# Side-chain chemistry in a minibinder for a lipoyl-binding domain

The site on this Bacillaceae lipoyl-binding domain-containing protein poses a problem of mixed chemistry. Strands and loops present backbone groups that need hydrogen-bond partners, interspersed with aliphatic, aromatic and charged side chains. A binder must cover the nonpolar surface while compensating the polar groups it takes out of water.

Target sequence: MTKLELITQEWMSQEIVTSPLYGTIEEVLIGTNQRVDEWEPLFIIKNLNGTFQQITVGISGILSKLNVSKNDQITPGFVMAHIIPDK

Starting minibinder, 93 residues: QHKKITIKVVIDKDGNFEVIIYDEDGKKAEVPFPVTLEDLNKPYTKSFIFDGVDVRATLLAYEDLLVASVYFFEGGIIRHFEALYPIEELLKQ

The predicted pose of the binder on its target:
């Protein structure tokens, strides 16, 4: 079987932060035009089972778009934010 | 300190996706997504275990991009990794 490989690199012009699960936004820890450091917590989410988890990303840059606020409902794949990476 | 995770997205001759994840140690997961680009107007998610960690991978067509998101669930911390590919480039295949 012939497969076509899509090569992705950390040099992308933006990063898209998506939700991993069903739940709600408990806290938004970052604002538009603020600097993001590697693995800095960006969101606290409340899972449907009541547990809290922090969402972190492995890049640094500037948060360019913020699509969520506290108490918003989220579903898997929902786009929460855009980041312009430093590289 | 976090290991670097590499995400590769492949498309078979029928247009179905597979997401391949490597760590720096060469450990690998190959995750079939039996969906095509036109199915990705909504997210499609798979759950699995990678090196003892609960992981989710999601494919989504968003704006002009194919977005492959990979999440490592490490207790109270979710580490989000991403690979992006312009949809226009997929259509040239």

Every structure described here, and every gain, loss or absence of effect, is a computational estimate rather than a measurement. Each round makes substitutions in the template, the best binder so far, and is judged against it.

## Round 1

Ile11Arg alters the binder's first strand, where isoleucine pairs its backbone with target Leu4 and rests against target Leu6. The substitution probably makes no difference to binding, and the template stands. Arginine keeps the backbone bond but loses the Leu6 contact, suggesting that this side-chain packing is dispensable.

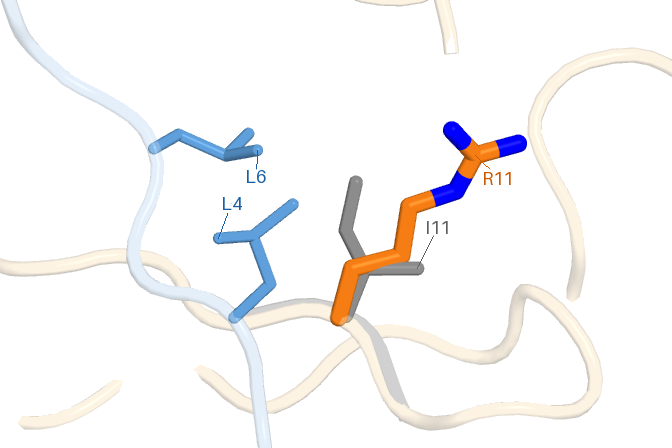
Ile11Arg beside target Leu4 and Leu6, with the old side chain in gray, the new one in orange and target residues in blue. These views use one predicted model apiece and draw its polar contacts as dashes; the text counts only contacts that most of the models share.

## Round 2

Asp12His, Val67Leu and Leu84Ile come together. On the target, Asp12 contacts Lys3, Val67 grazes Ile16, and Leu84 lies against Gln14 and Ile16. The set is predicted to leave binding essentially unchanged and is not retained. His12 adds target Met1, Leu67 meets Ile16 more fully, and Ile84 gives up Gln14. These small changes may offset one another.

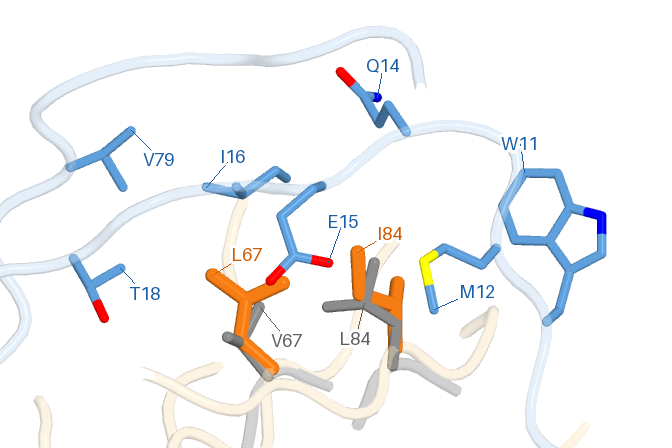
Leu84Ile and Val67Leu near target Gln14, Ile16 and their neighbors.

## Round 3

Glu82Gln lies in the binder's seventh strand. The glutamate contacts target Glu15 and Ile16 and hydrogen-bonds to the Ile16 backbone, with its charge close to that of Glu15. The substitution boosts predicted affinity, and this variant becomes the template. Glutamine preserves those contacts, while binder Phe73 gains one with target Gln53. The likely explanation is that an amide of nearly the same shape removes the repulsion between carboxylates.

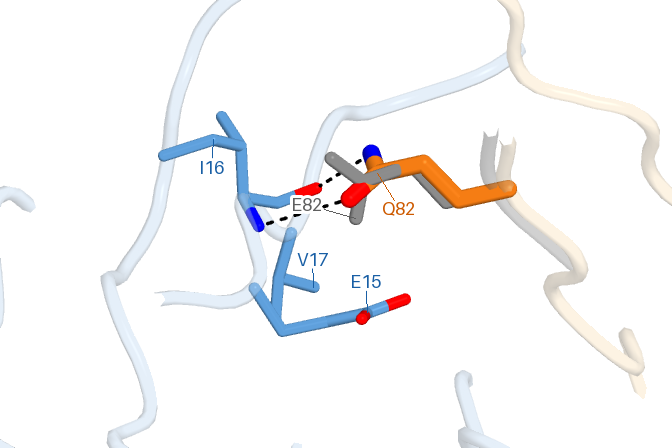
Glu82Gln beside target Glu15, Ile16 and Val17.

## Round 4

Glu18Asp shortens a second-strand residue that forms a salt bridge with target Lys3. With it, the binder is expected to grip the target about as well, so the template is kept. Aspartate still forms the bridge, presumably because the flexible lysine accommodates either length.

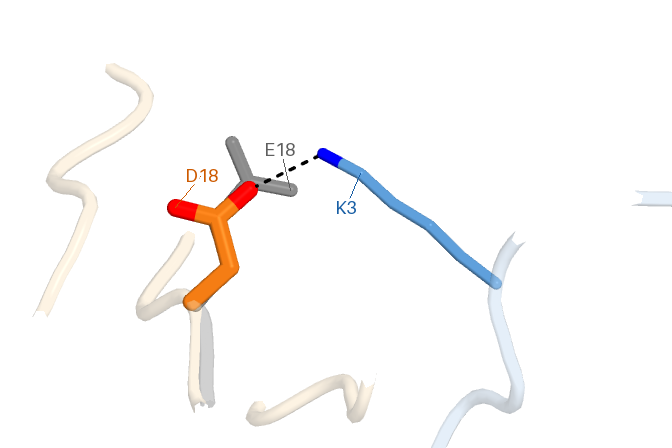
Glu18Asp opposite target Lys3.

## Round 5

This round combines Leu66Glu, Tyr71Phe and His80Asp. Leu66 only brushes target Leu6. Tyr71 covers target Thr18, Ser19 and Pro20, hydrogen-bonding to Thr18 and Ser19. His80 bonds to target Thr18, pairs its backbone with Thr56 and contacts Val57. Predicted affinity worsens sharply, and the variant is discarded.

Phe71 keeps its packing without the hydrogen bonds, Asp80 loses Thr18 while adding a backbone bond to target Gly58, and Glu66 makes no lasting contact. The pose shifts, and binder Lys8 and Val9 release target Glu5 and Leu6. Lost bonding around Thr18 and new negative charge near target Glu15 are plausible causes, though the substitutions cannot be separated.

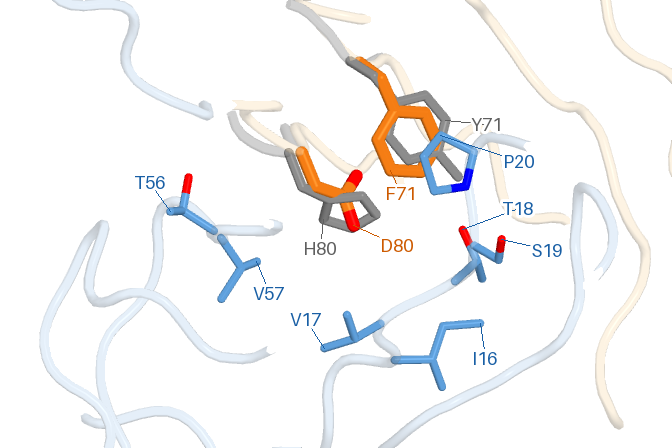
His80Asp and Tyr71Phe near target Thr18, Ser19, Pro20, Thr56 and Val57.

## Round 6

Lys13Ile and Leu66Gln accompany Leu84Ile. Lys13, in a loop, shares a backbone bond with target Thr2, Leu66 skims target Leu6, and Leu84 contacts target Gln14. Together they probably have little effect on binding, and none is kept. Ile13 retains the backbone bond, while Gln66 and Ile84 touch the target only lightly, so these side chains appear peripheral.

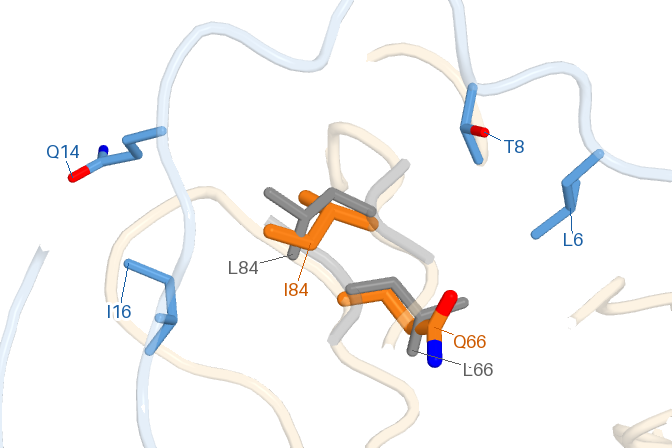
Leu84Ile and Leu66Gln near target Leu6, Thr8, Gln14 and Ile16.

## Round 7

Ala83Gly removes a seventh-strand methyl group that has no persistent target contact. Modelled binding stays about level, as does the choice of template. Glycine just reaches target Thr8; elsewhere, binder Ile7 and Tyr85 gain contacts and Val10 loses one. The methyl seems to contribute little.

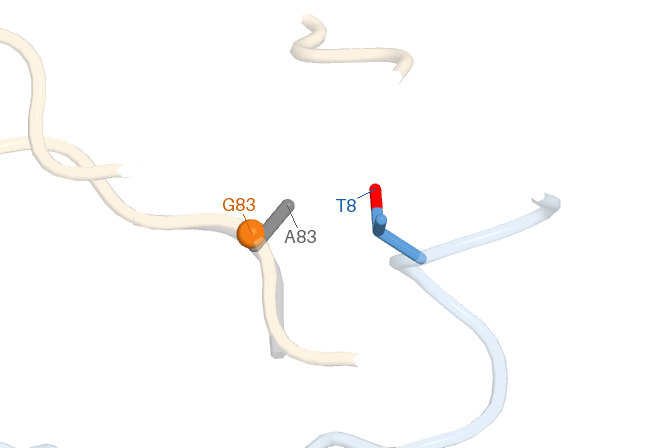
Ala83Gly beside target Thr8.

## Round 8

Val9Ile, Asp12Ser and Ile77Tyr are tested together. Val9 pairs with and rests against target Leu6, Asp12 grazes target Thr2 and Lys3, and Ile77 grazes target Gln54 and Thr56. The substitutions spare predicted affinity without improving it and are set aside. Ile9 extends to target Thr8, Ser12 meets Met1, and Tyr77 settles against Gln54. Extra contact here apparently brings no net benefit.

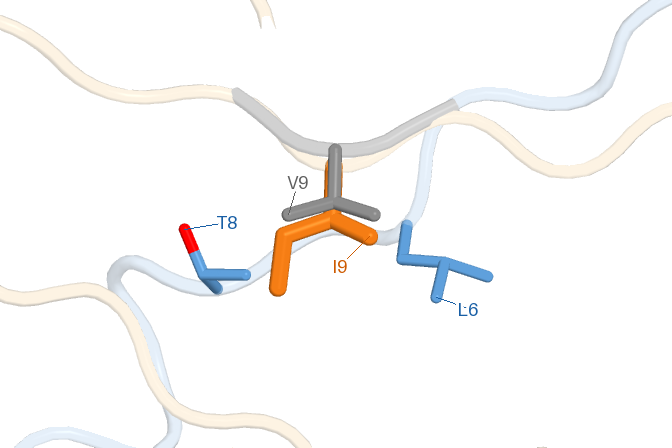
Val9Ile beside target Leu6 and Thr8.

## Round 9

The substitutions are Thr58Ile, Gly76Lys and His80Gln. Thr58, in the fifth strand, lightly touches target Gly77, and Gly76, in a loop, shares a backbone bond with target Gln54. His80 engages target Thr18, Thr56 and Val57. The resulting binder is predicted to grip the target better, and all three pass into the template.

Ile58 lies against target Pro76 and Gly77, and Lys76 keeps the backbone bond. Gln80 retains Thr56 and Val57 and now hydrogen-bonds to target Glu15 and the backbone of Ile16 and Thr18. Binder Ser69 loses its bond to Thr18, and Tyr71 leaves target Ser19. An amide that can both donate and accept hydrogen bonds suits this polar strand, and isoleucine suits a proline surface, so either or both may account for the gain.

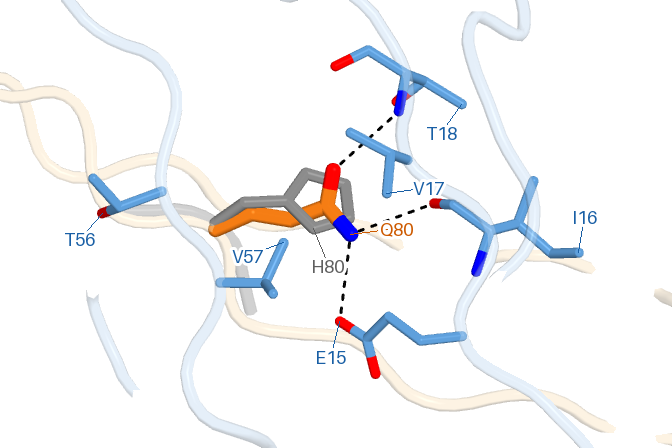
His80Gln among target Glu15, Ile16, Thr18, Thr56 and Val57.

## Round 10

Val9Thr, Tyr71Val and Gln80Asn are introduced together. Val9 now contacts target Ile7, Tyr71 covers target Thr18 and Pro20 while bonding to Thr18, and Gln80 bonds along target Glu15, Ile16 and Thr18. Computed affinity falls, and the template is kept.

Thr9 pairs with target Leu6, Val71 retains only Pro20, and Asn80 loses Glu15 and Ile16. Binder Ile58 also leaves target Pro76 and Gly77. The shorter side chains at 71 and 80 probably lack the necessary reach, although neither is tested alone.

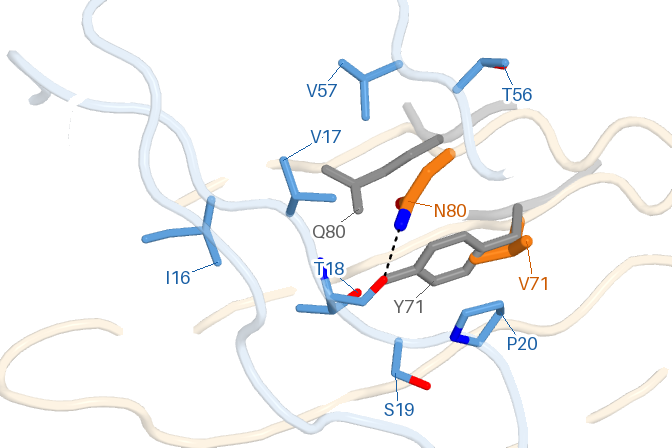
Gln80Asn and Tyr71Val near target Ile16, Thr18, Pro20 and Thr56.

## Round 11

This round joins Val10Ala, Pro34Gly and Tyr62His. Val10 contacts target Leu4 and Glu5, while Pro34 has no regular target partner. Tyr62, in the fifth strand, lies against target Ile16, Val79 and His82 and hydrogen-bonds to that histidine. The combination probably leaves binding much as it was and is not adopted. Ala10 makes only light contact and Gly34 nothing lasting. His62 keeps Ile16 and Val79 but loses His82, suggesting that the bond is not essential.

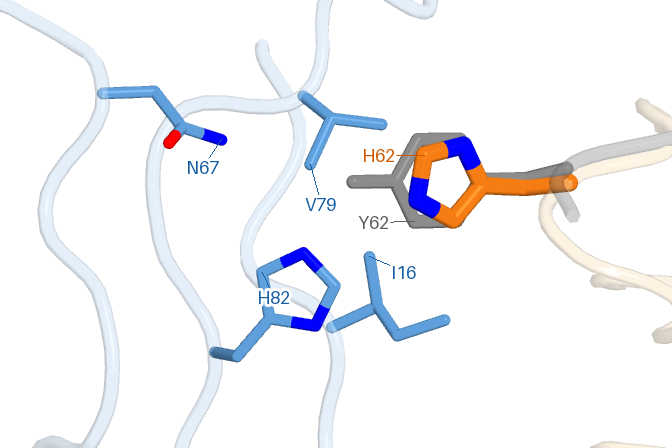
Tyr62His near target Ile16, Asn67, Val79 and His82.

## Round 12

Glu18Val, Phe50Leu and Arg79Lys alter, respectively, the salt bridge to target Lys3, a residue without sustained target contact, and a side chain resting on target Trp39. They leave predicted binding about the same, and the template stays. Lys79 still meets Trp39, and neither Val18 nor Leu50 engages the target. The salt bridge disappears at no evident cost, perhaps because water competes well for these charges.

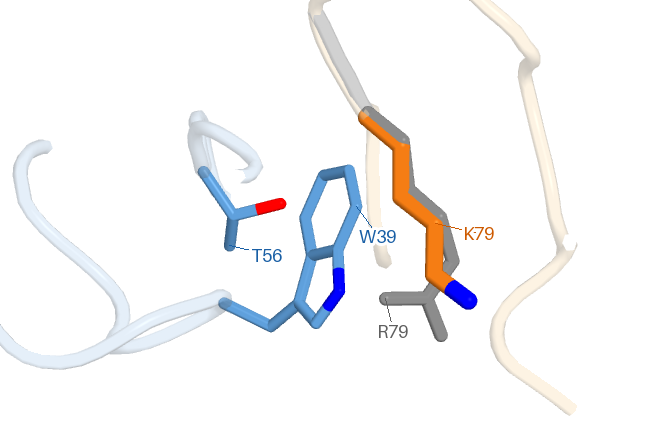
Arg79Lys near target Trp39 and Thr56.

## Round 13

Asp12Glu, Ile58Met and Glu63Met come next. Asp12 brushes target Lys3, Ile58 lies against target Pro76 and Gly77, and Glu63, in a loop, skims target Gln14 and His82. The substitutions severely compromise predicted affinity and are rejected. The complex cannot be modelled reliably, so no new contacts explain the loss. Ile58 has the firmest contacts of the three, making its replacement a suspect, but only that.

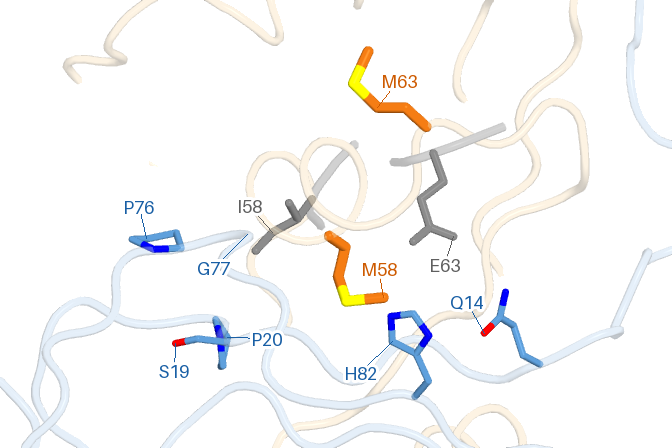
Ile58Met and Glu63Met laid onto the template's pose, near target Gln14, Pro76, Gly77 and His82.

## Round 14

Ile77Phe, Arg79Met and Gln80Met all lie in the seventh strand. Ile77 grazes target Gln54 and Thr56, Arg79 rests on target Trp39, and Gln80 bonds to target Glu15, Ile16 and Thr18. This binder is expected to grip the target less well and is dropped.

Phe77 meets Gln54 and Met79 keeps Trp39. Met80 contacts target Val17 and Val57 and stays paired with Thr56, but loses the other hydrogen bonds. Since positions 77 and 79 have tolerated change in other combinations, the missing amide is the likeliest cause.

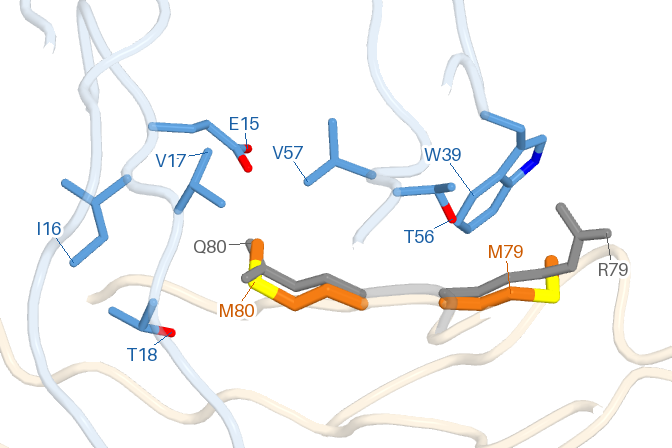
Gln80Met and Arg79Met near target Glu15, Val17, Thr18, Trp39 and Val57.

## Round 15

Asp12Thr is combined with Tyr62Phe and Phe73Asn. Asp12 lightly touches target Lys3, Tyr62 engages target Ile16, Val79 and His82, and Phe73, in the sixth strand, covers target Pro20 and Leu21. Modelled affinity declines, leaving the template in place.

Thr12 grazes target Thr2, and Phe62 keeps its packing without the His82 bond. Asn73 exchanges its nonpolar contacts for a bond to target Gln53, and binder Gln80 and Gln82 both lose target Glu15. Because the His82 bond was expendable in round 11, uncovering Pro20 and Leu21 is the more plausible cost.

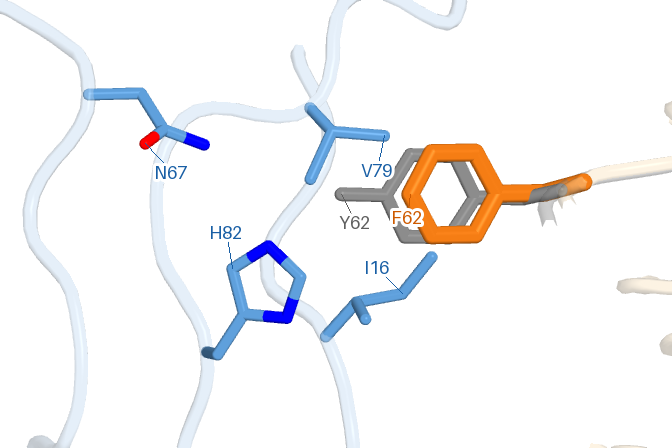
Tyr62Phe near target Ile16, Asn67, Val79 and His82.

## Round 16

This round makes Ser69His, Lys76Leu and Arg79Asn. Ser69 just reaches target Thr18, Lys76 pairs its backbone with target Gln54, and Arg79 contacts target Trp39. Binding is probably little affected, and the template is retained.

His69 bonds to and contacts target Ile16 and Thr18, Leu76 keeps the backbone pairing, and Asn79 holds Trp39 while adding a bond to target Thr56. Losses elsewhere, including the bond from binder Tyr71 to the Thr18 backbone, may cancel these gains.

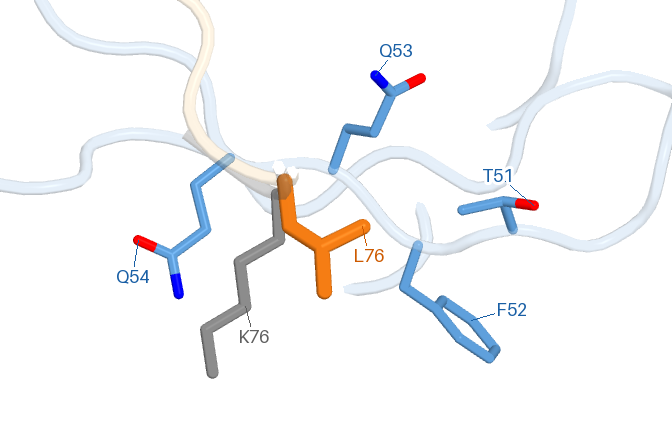
Lys76Leu beside target Thr51, Phe52, Gln53 and Gln54.

## Round 17

Val10Ala, now alone, trims the first-strand side chain that contacts target Leu4 and Glu5. It leaves predicted binding essentially unchanged and is not kept. Alanine touches target Leu6 instead, and binder Tyr85 gains target Gln9. As in round 11, valine's bulk appears unnecessary.

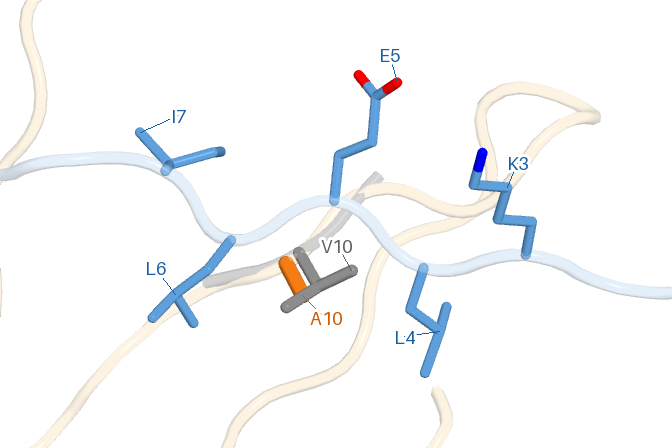
Val10Ala beside target Lys3 through Ile7.

## The resulting design

The best design is the template from round 9, carrying Thr58Ile, Gly76Lys, His80Gln and Glu82Gln. Its interface is modelled with confidence, and its predicted binding is far better than that of the starting design.

Final sequence: QHKKITIKVVIDKDGNFEVIIYDEDGKKAEVPFPVTLEDLNKPYTKSFIFDGVDVRAILLAYEDLLVASVYFFEGKIIRQFQALYPIEELLKQ

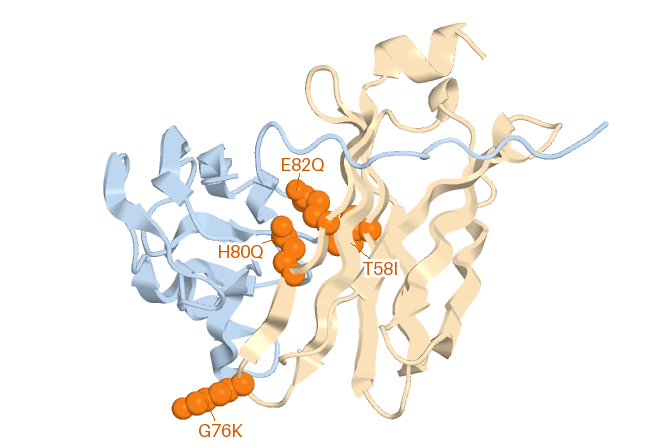
The final complex, with the target in pale blue, the binder in pale orange and side chains that differ from the start as orange spheres.

## What the target asks of a binder

The predictions favor an interface built on the binder's seventh strand and preceding loop, where residues 76, 78 and 80 pair with the backbone of target Gln54 and Thr56. Near target Glu15, they favor neutral amides. Gln82 has the clearest support, having been tested alone. At 80, glutamine appears to supply both reach and hydrogen bonding, whereas variants containing aspartate, asparagine or methionine all fare worse.

With less certainty, because these positions change only in combination, the predictions favor Tyr71 against target Thr18, Phe73 over target Pro20 and Leu21, and Ile58 against target Pro76 and Gly77. Binder Ile78 and Phe81 also make nonpolar contacts but are never varied.

The binder's first strand is more permissive at positions 9 to 11, as are positions 18, 76, 83 and 84, and extra contacts there bring no predicted gain. The changes to avoid are those that place an acid beside target Glu15, shorten or remove the hydrogen-bonding groups directed at target Ile16 and Thr18, or withdraw nonpolar cover from target Pro20 and Leu21.